Substitutions in a minibinder against a Sphingomonas CopC domain-containing protein

The target is a CopC domain-containing protein from Sphingomonas, possibly a single domain of it: MRRLILSSAAAMLIAAPAFAHPDLVSSTPAADATVAPTNRVEITFSDKLTAQSVGATLEMVDMPGMRMAAPMKMKAATSVSTDGMTLIATTSKPLPKGTYKLTYHVASADTHGVDGDLAFTVQ

The starting minibinder is: MAEEEEDDSNADNYLAILEQLERAFRYLERAIKSGADGAEAAEKLAQYRNYYDYFRSQLKEAQ

The predicted pose of the binder on its target:
């Protein structure tokens, strides 16, 4: 009567199988957040990224006080963190006041890439 | 071919923004000289100068 057989949930959490596509875990700025001027956008994923298979395009999509005819691509360098888990986009100067969208493509070593976007506002 | 078009489009976007800012500068400078709403015009001018400096520097780095 003392056999407490607890099913190990680990077997049901084999969420690592097959195509463990990198899922967005967190970001800085957070999605749809309003932040002070920053020159750095970080997105942390659930799996290690392949640095050769990542890319990002940063666009200013609204400029308060002026009307933009179209989104404008901002010059940003893309890299992957030392632990391989974070996509990093950096600009040479803090981003000016405006609304931004980072569109990205990331992949792990053994999967197809995943596309996504992140929007935030600089005030 | 297609790559050349992409490069021109990005530079054209920066140039278009810089031109709009230059027109806004002229308008705001007149408002400051007239004295009416000059404080508001001066604040916008400072904000727009920050945009101008940023986008101009981005264009220069692409050279």

All structures and effects on binding described here come from computer prediction, not from laboratory measurement.

1. Does F55D confer improved recognition of the target? No, predicted recognition worsens greatly. In the starting design, Phe55 on the binder's second helix rests against the target's Met60, Met63, Met72 and Met74, whereas the mutant cannot be placed reliably at all. Methionine side chains are flexible and nonpolar, a good match for an aromatic ring and probably a poor one for a short, charged aspartate. The starting design remains the parent, the best design so far and the basis of the next mutant.

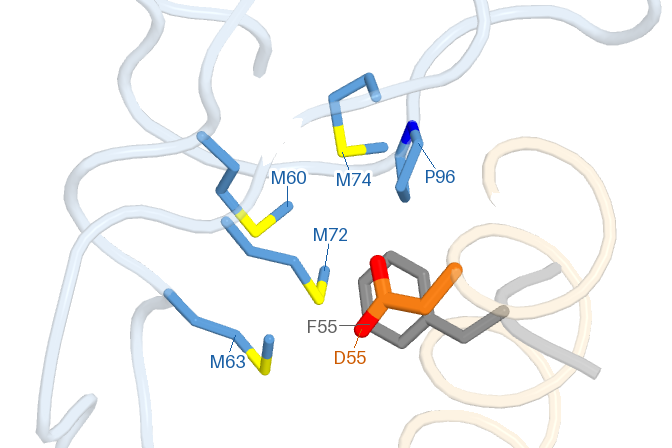
F55D, with the mutant laid onto the parent's pose, shows the old side chain in gray, the new one in orange and target Met60, Met63, Met72, Met74 and Pro96 in blue. The close-ups each come from a single predicted structure, whose polar contacts are dashed; the text counts only contacts that most of the models share.

2. Is Y54F a gain, a loss or a wash? A predicted gain. Tyr54, on the second helix, lies against target Met74, Lys93, Leu95 and Pro96, and phenylalanine keeps these contacts while adding Pro94. The binder's Ser57 now reaches target Lys93, and its Gln58 meets target Met74 as Phe55 lets go of it. Removing the hydroxyl may let the ring settle better on this largely nonpolar surface. The mutant becomes the parent.

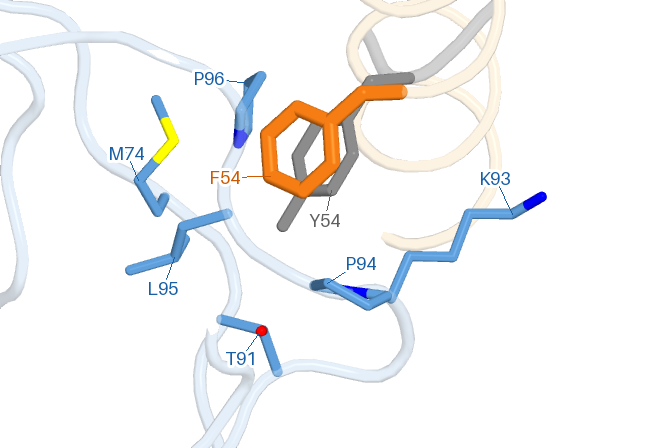
Y54F is shown with target Met74, Thr91, Lys93, Pro94, Leu95 and Pro96.

3. Does Y51L damage binding to the target? It does; predicted binding suffers badly. Tyr51, also on the second helix, touches target Met63, Pro96 and Lys97 and hydrogen-bonds to the Lys97 backbone. Leucine retains Met63 and Pro96 but loses Lys97 entirely. Its branched shape may fit awkwardly here, though the contacts alone do not establish the cause. The parent keeps Tyr51.

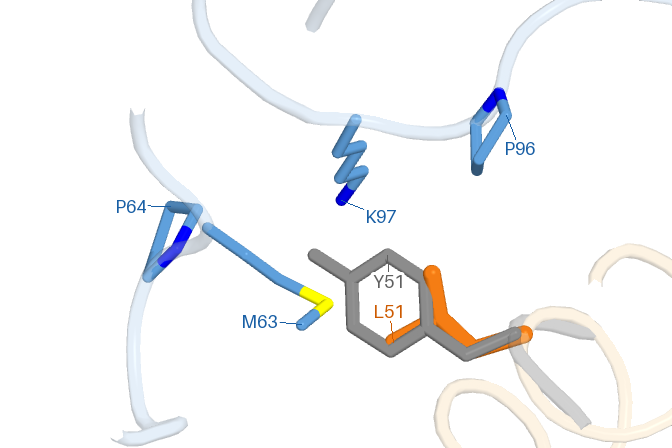
Y51L is shown with target Met63, Pro64, Pro96 and Lys97.

4. Does F54A improve recognition of the target? No, recognition is predicted to worsen. The phenylalanine ring spans target Met74 and the stretch from Lys93 to Pro96, while alanine reaches only Pro96. The binder's Phe55 also picks up Pro96, but a methyl group at position 54 probably buries too little nonpolar surface. Phe54 stays.

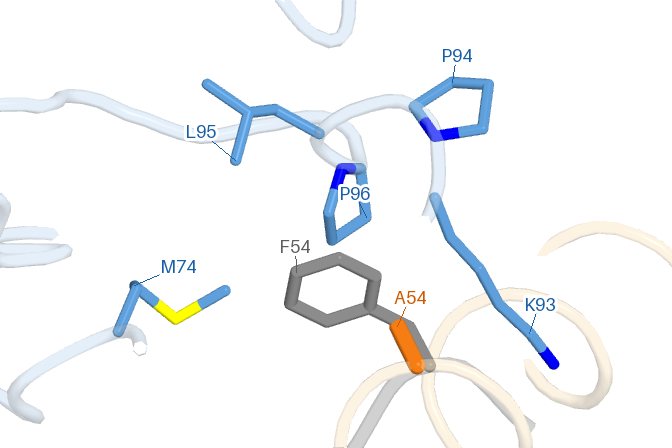
F54A is shown with target Met74, Lys93, Pro94, Leu95 and Pro96.

5. A quick check on E6R: gain, loss or wash? A wash, by prediction. Glu6, on the binder's first helix, forms a salt bridge with target Lys73, and arginine finds no lasting partner. Since even a charge reversal is tolerated, this ion pair seems to contribute little, as is common for those exposed to water. The parent is unchanged.

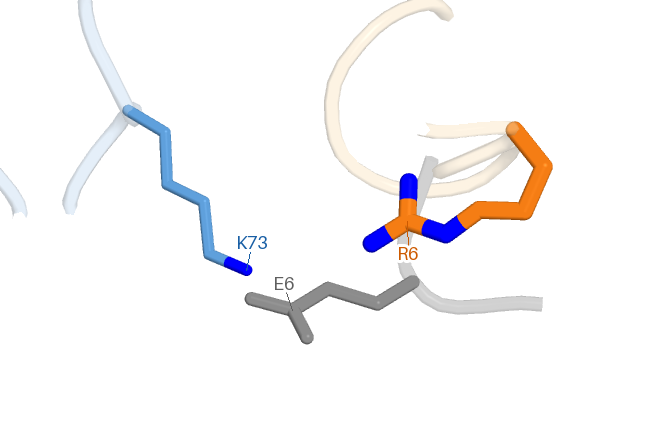
E6R is shown with target Lys73, with the old binder laid onto the new pose.

6. Does L21E harm binding to the target? It does; expected binding falls sharply. Leu21, on the first helix, leans on target Met66, and with glutamate there the model finds no dependable arrangement of the complex. A carboxylate is likely a poor replacement for a hydrocarbon side chain fitted against methionine. Leu21 is retained.

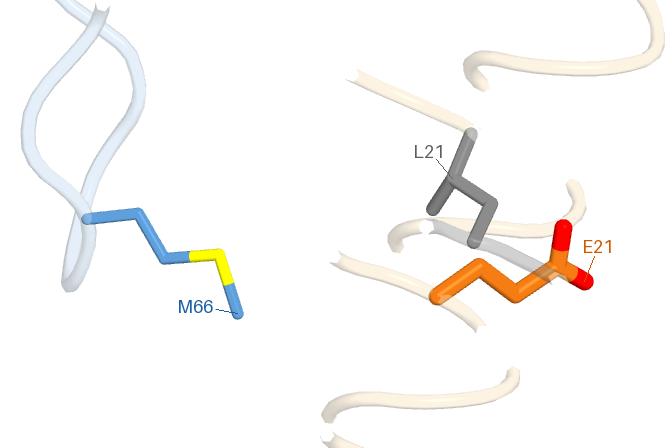
L21E is shown with target Met66.

7. Does Q20E+Y51S confer better recognition? No, modelled recognition declines. On the first helix, Glu20 touches target Met66 as glutamine does but loses the hydrogen bond to the target's Arg67 backbone. Ser51 only grazes target Met63, Pro96 and Lys97 and lacks tyrosine's backbone hydrogen bond. Other contacts shift too: the binder's Ile17 trades target Met68 for Met66, and its Asn13 leaves target Met72. Either substitution could be responsible, and neither is kept.

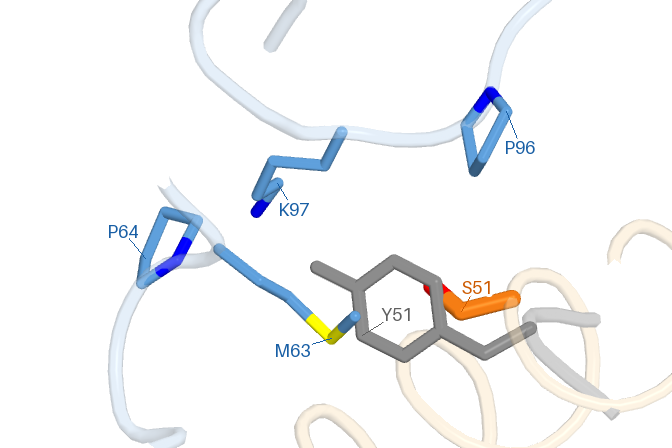
Y51S is shown with target Met63, Pro64, Pro96 and Lys97.

8. Does Y51R+S57N come out as a gain, a loss or a wash? A computed wash. Arg51 gives up target Pro96 and Lys97, keeps Met63, and adds Met66 and a hydrogen bond to the Pro64 backbone. Asn57, farther along the second helix, keeps serine's contact with target Lys93 and hydrogen-bonds to Ser92, while the binder's Gln20 loses its bond to target Arg67. Gains and losses may cancel, but the two substitutions cannot be judged separately. The parent stands.

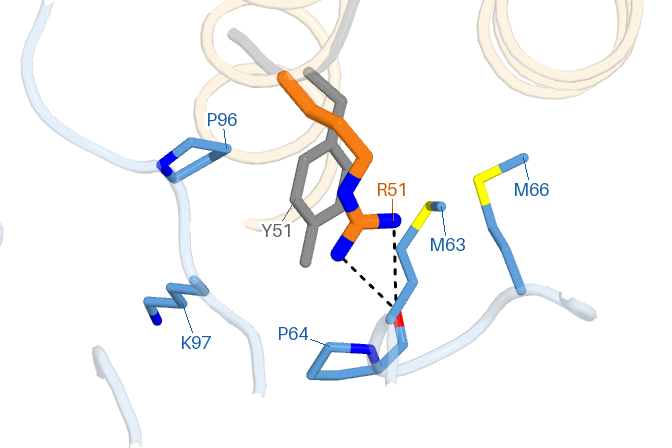
Y51R is shown with target Met63, Pro64, Met66, Pro96 and Lys97.

9. Does F54I damage binding? It doesn't; predicted binding is about stable. Of the ring's partners on the target, isoleucine keeps only Pro96, and the binder's Ser57 loses target Lys93. Alanine also keeps only Pro96 yet fares worse, so the contacts do not explain the difference. Nonpolar bulk may matter more here than aromaticity. With no clear gain, Phe54 stays.

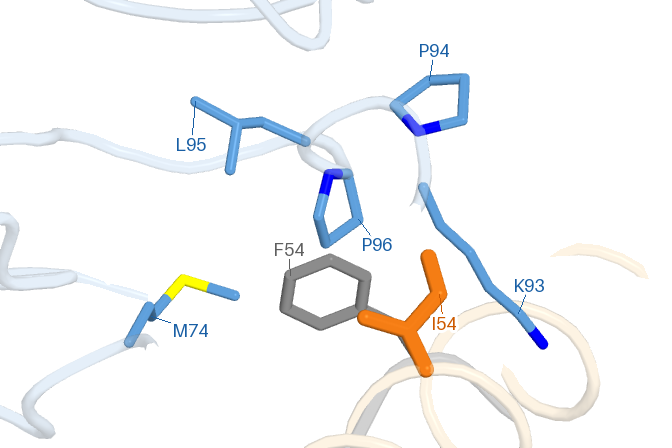
F54I is shown with target Met74, Lys93, Pro94, Leu95 and Pro96.

10. Does E6I confer improved recognition of the target? No; predicted recognition is essentially unaffected. The salt bridge to target Lys73 disappears, and isoleucine makes no consistent contact in its place. Acidic, basic and nonpolar side chains all fare similarly, which suggests that position 6 is peripheral. The parent keeps Glu6.

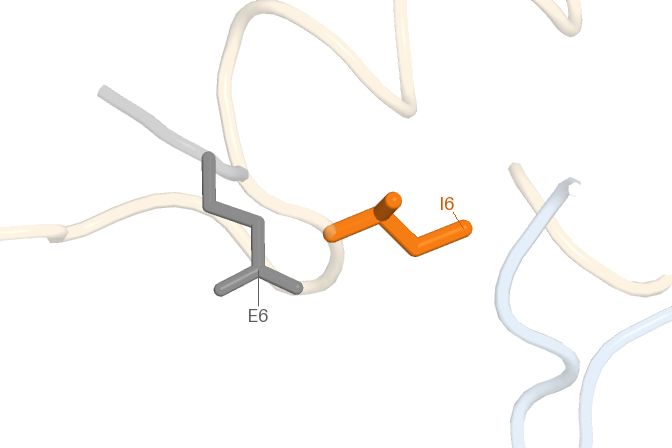
E6I is shown with the old binder laid onto the new pose and no target residue near enough to draw.

11. Gain, loss or wash for S57W? The prediction is a wash. Tryptophan preserves serine's contact with target Lys93 and adds a hydrogen bond to target Ser92, as asparagine does. That so large a side chain changes so little suggests an open edge of the interface, where a new hydrogen bond merely replaces one with water. Ser57 remains.

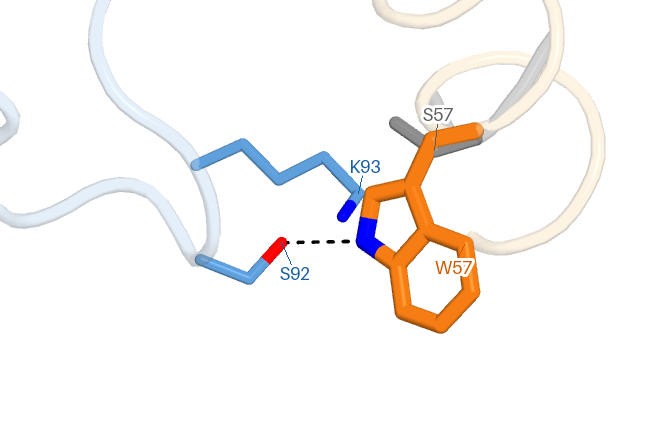
S57W is shown with target Ser92 and Lys93.

12. Does Y51A damage binding to the target? It doesn't; predicted binding improves. Alanine touches target Met63 and Pro96 and gives up Lys97, backbone hydrogen bond included. The binder's Tyr48 gains target Met63, its Glu61 gains a backbone hydrogen bond with target Lys75, and its Ile17 loses target Met68. Leucine has the same partners as alanine and fares far worse, so losing Lys97 is unlikely to explain that result. A compact, helix-favoring residue may let the surfaces settle together, although size cannot be the whole story, since the serine mutant (with Q20E) is worse and the arginine mutant (with S57N) is neutral. This mutant becomes the parent, carrying Y51A+Y54F.

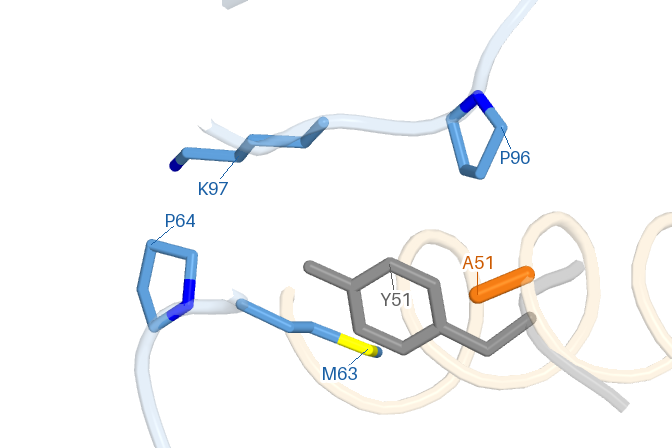
Y51A is shown with target Met63, Pro64, Pro96 and Lys97.

13. Does N13D+Y48F improve recognition? No, computed recognition worsens. Asp13, on the first helix, touches target Met72 just as asparagine does. On the second helix, Tyr48 lies against target Met63 and Met66, while phenylalanine keeps Met66 and exchanges Met63 for Gly65. The visible change is at position 48, but the added charge at position 13 could also matter, so the cause is unresolved. Neither substitution is adopted.

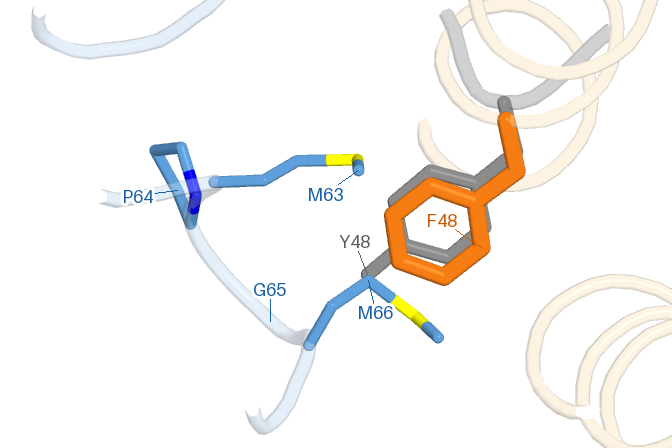
Y48F is shown with target Met63, Pro64, Gly65 and Met66.

14. Is L21V a gain, a loss or a wash? A large predicted loss. Valine keeps leucine's contact with target Met66 and even adds Met63, though the binder's Ala51 loses Met63. These small shifts do not account for so steep a drop. Valine is shorter, branches close to the backbone and suits helices less well, and the similar result with glutamate suggests that this position needs leucine's particular fit. Leu21 stays.

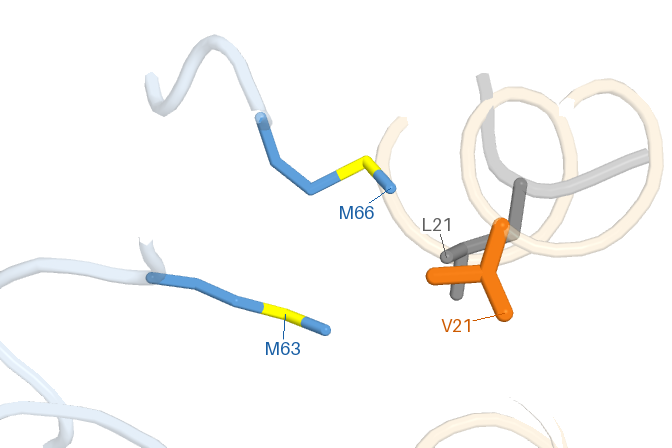
L21V is shown with target Met63 and Met66.

15. Does K44Y hurt binding to the target? It does; predicted binding suffers severely. Lys44, on the second helix, has no persistent target contact, yet the tyrosine mutant yields no trustworthy model of the complex. No lost contact explains this. A bulky ring might crowd the nearby target loop at Pro64 and Gly65 or disturb the binder itself. The parent keeps Lys44.

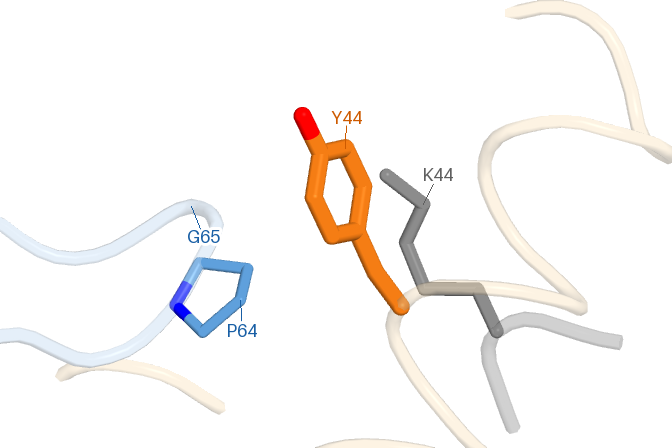
K44Y is shown with target Pro64 and Gly65.

16. Does N10M+N13D confer improved recognition of the target? Yes, predicted recognition improves. Asn10, on the first helix, touches target Lys73 and hydrogen-bonds to its backbone, whereas methionine gives up that bond and stretches along Lys73, Met74 and Lys75. Asp13 stays against target Met72. The binder's Asp7 gains a salt bridge to target Lys75, its Tyr14 gains a hydrogen bond to that residue's backbone, and its Phe55 regains target Met74. In exchange, Tyr14 loses target Met74, Tyr48 loses target Met63, and Glu61 loses its backbone bond with target Lys75. Broader nonpolar contact and extra negative charge near these lysines could both help, but neither substitution is tested alone. Both are carried forward.

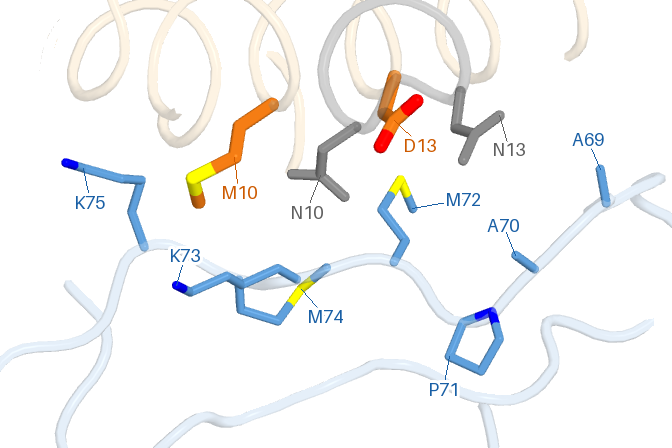
N10M+N13D is shown with the target segment from Ala69 to Lys75.

The best design carries N10M+N13D+Y51A+Y54F, has a confidently modelled interface and is predicted to bind far better than the starting design: MAEEEEDDSMADDYLAILEQLERAFRYLERAIKSGADGAEAAEKLAQYRNAYDFFRSQLKEAQ

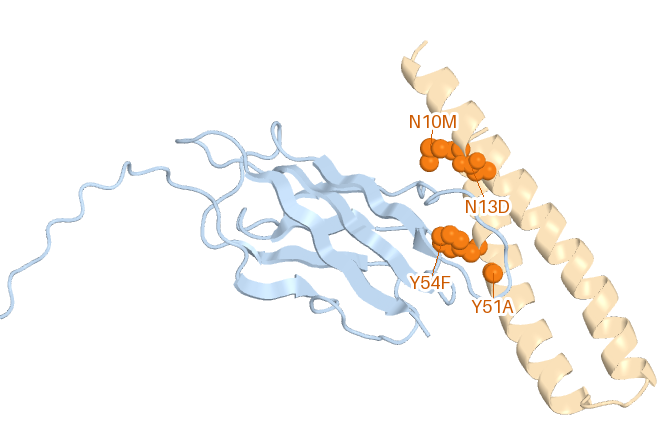
The final complex has the target in pale blue, the binder in pale orange and the side chains that differ from the start as orange spheres.

What does this target want from a binder? The predictions favor nonpolar side chains fitted to its methionine-rich loops and its Lys93 to Pro96 stretch. Binder position 55 favors phenylalanine against target Met60, Met72 and Met74, and position 21 favors leucine against target Met66. Position 54 calls for nonpolar bulk near target Pro96, with phenylalanine ahead of tyrosine and isoleucine about level with phenylalanine. Alanine does best at position 51. Met10 and Asp13 are favored as a pair along target Met72 to Lys75. The binder's Tyr14, Ile17 and Gln58 also line the interface, but their importance is untested.

The predictions argue against aspartate at binder position 55, glutamate or valine at 21, leucine at 51, alanine at 54 and tyrosine at 44, and against the pairs Q20E+Y51S and N13D+Y48F. Positions 6 and 57 tolerate very different side chains without benefit. Overall, the predictions favor a well-fitted nonpolar center over an extra hydrogen bond or salt bridge at the rim.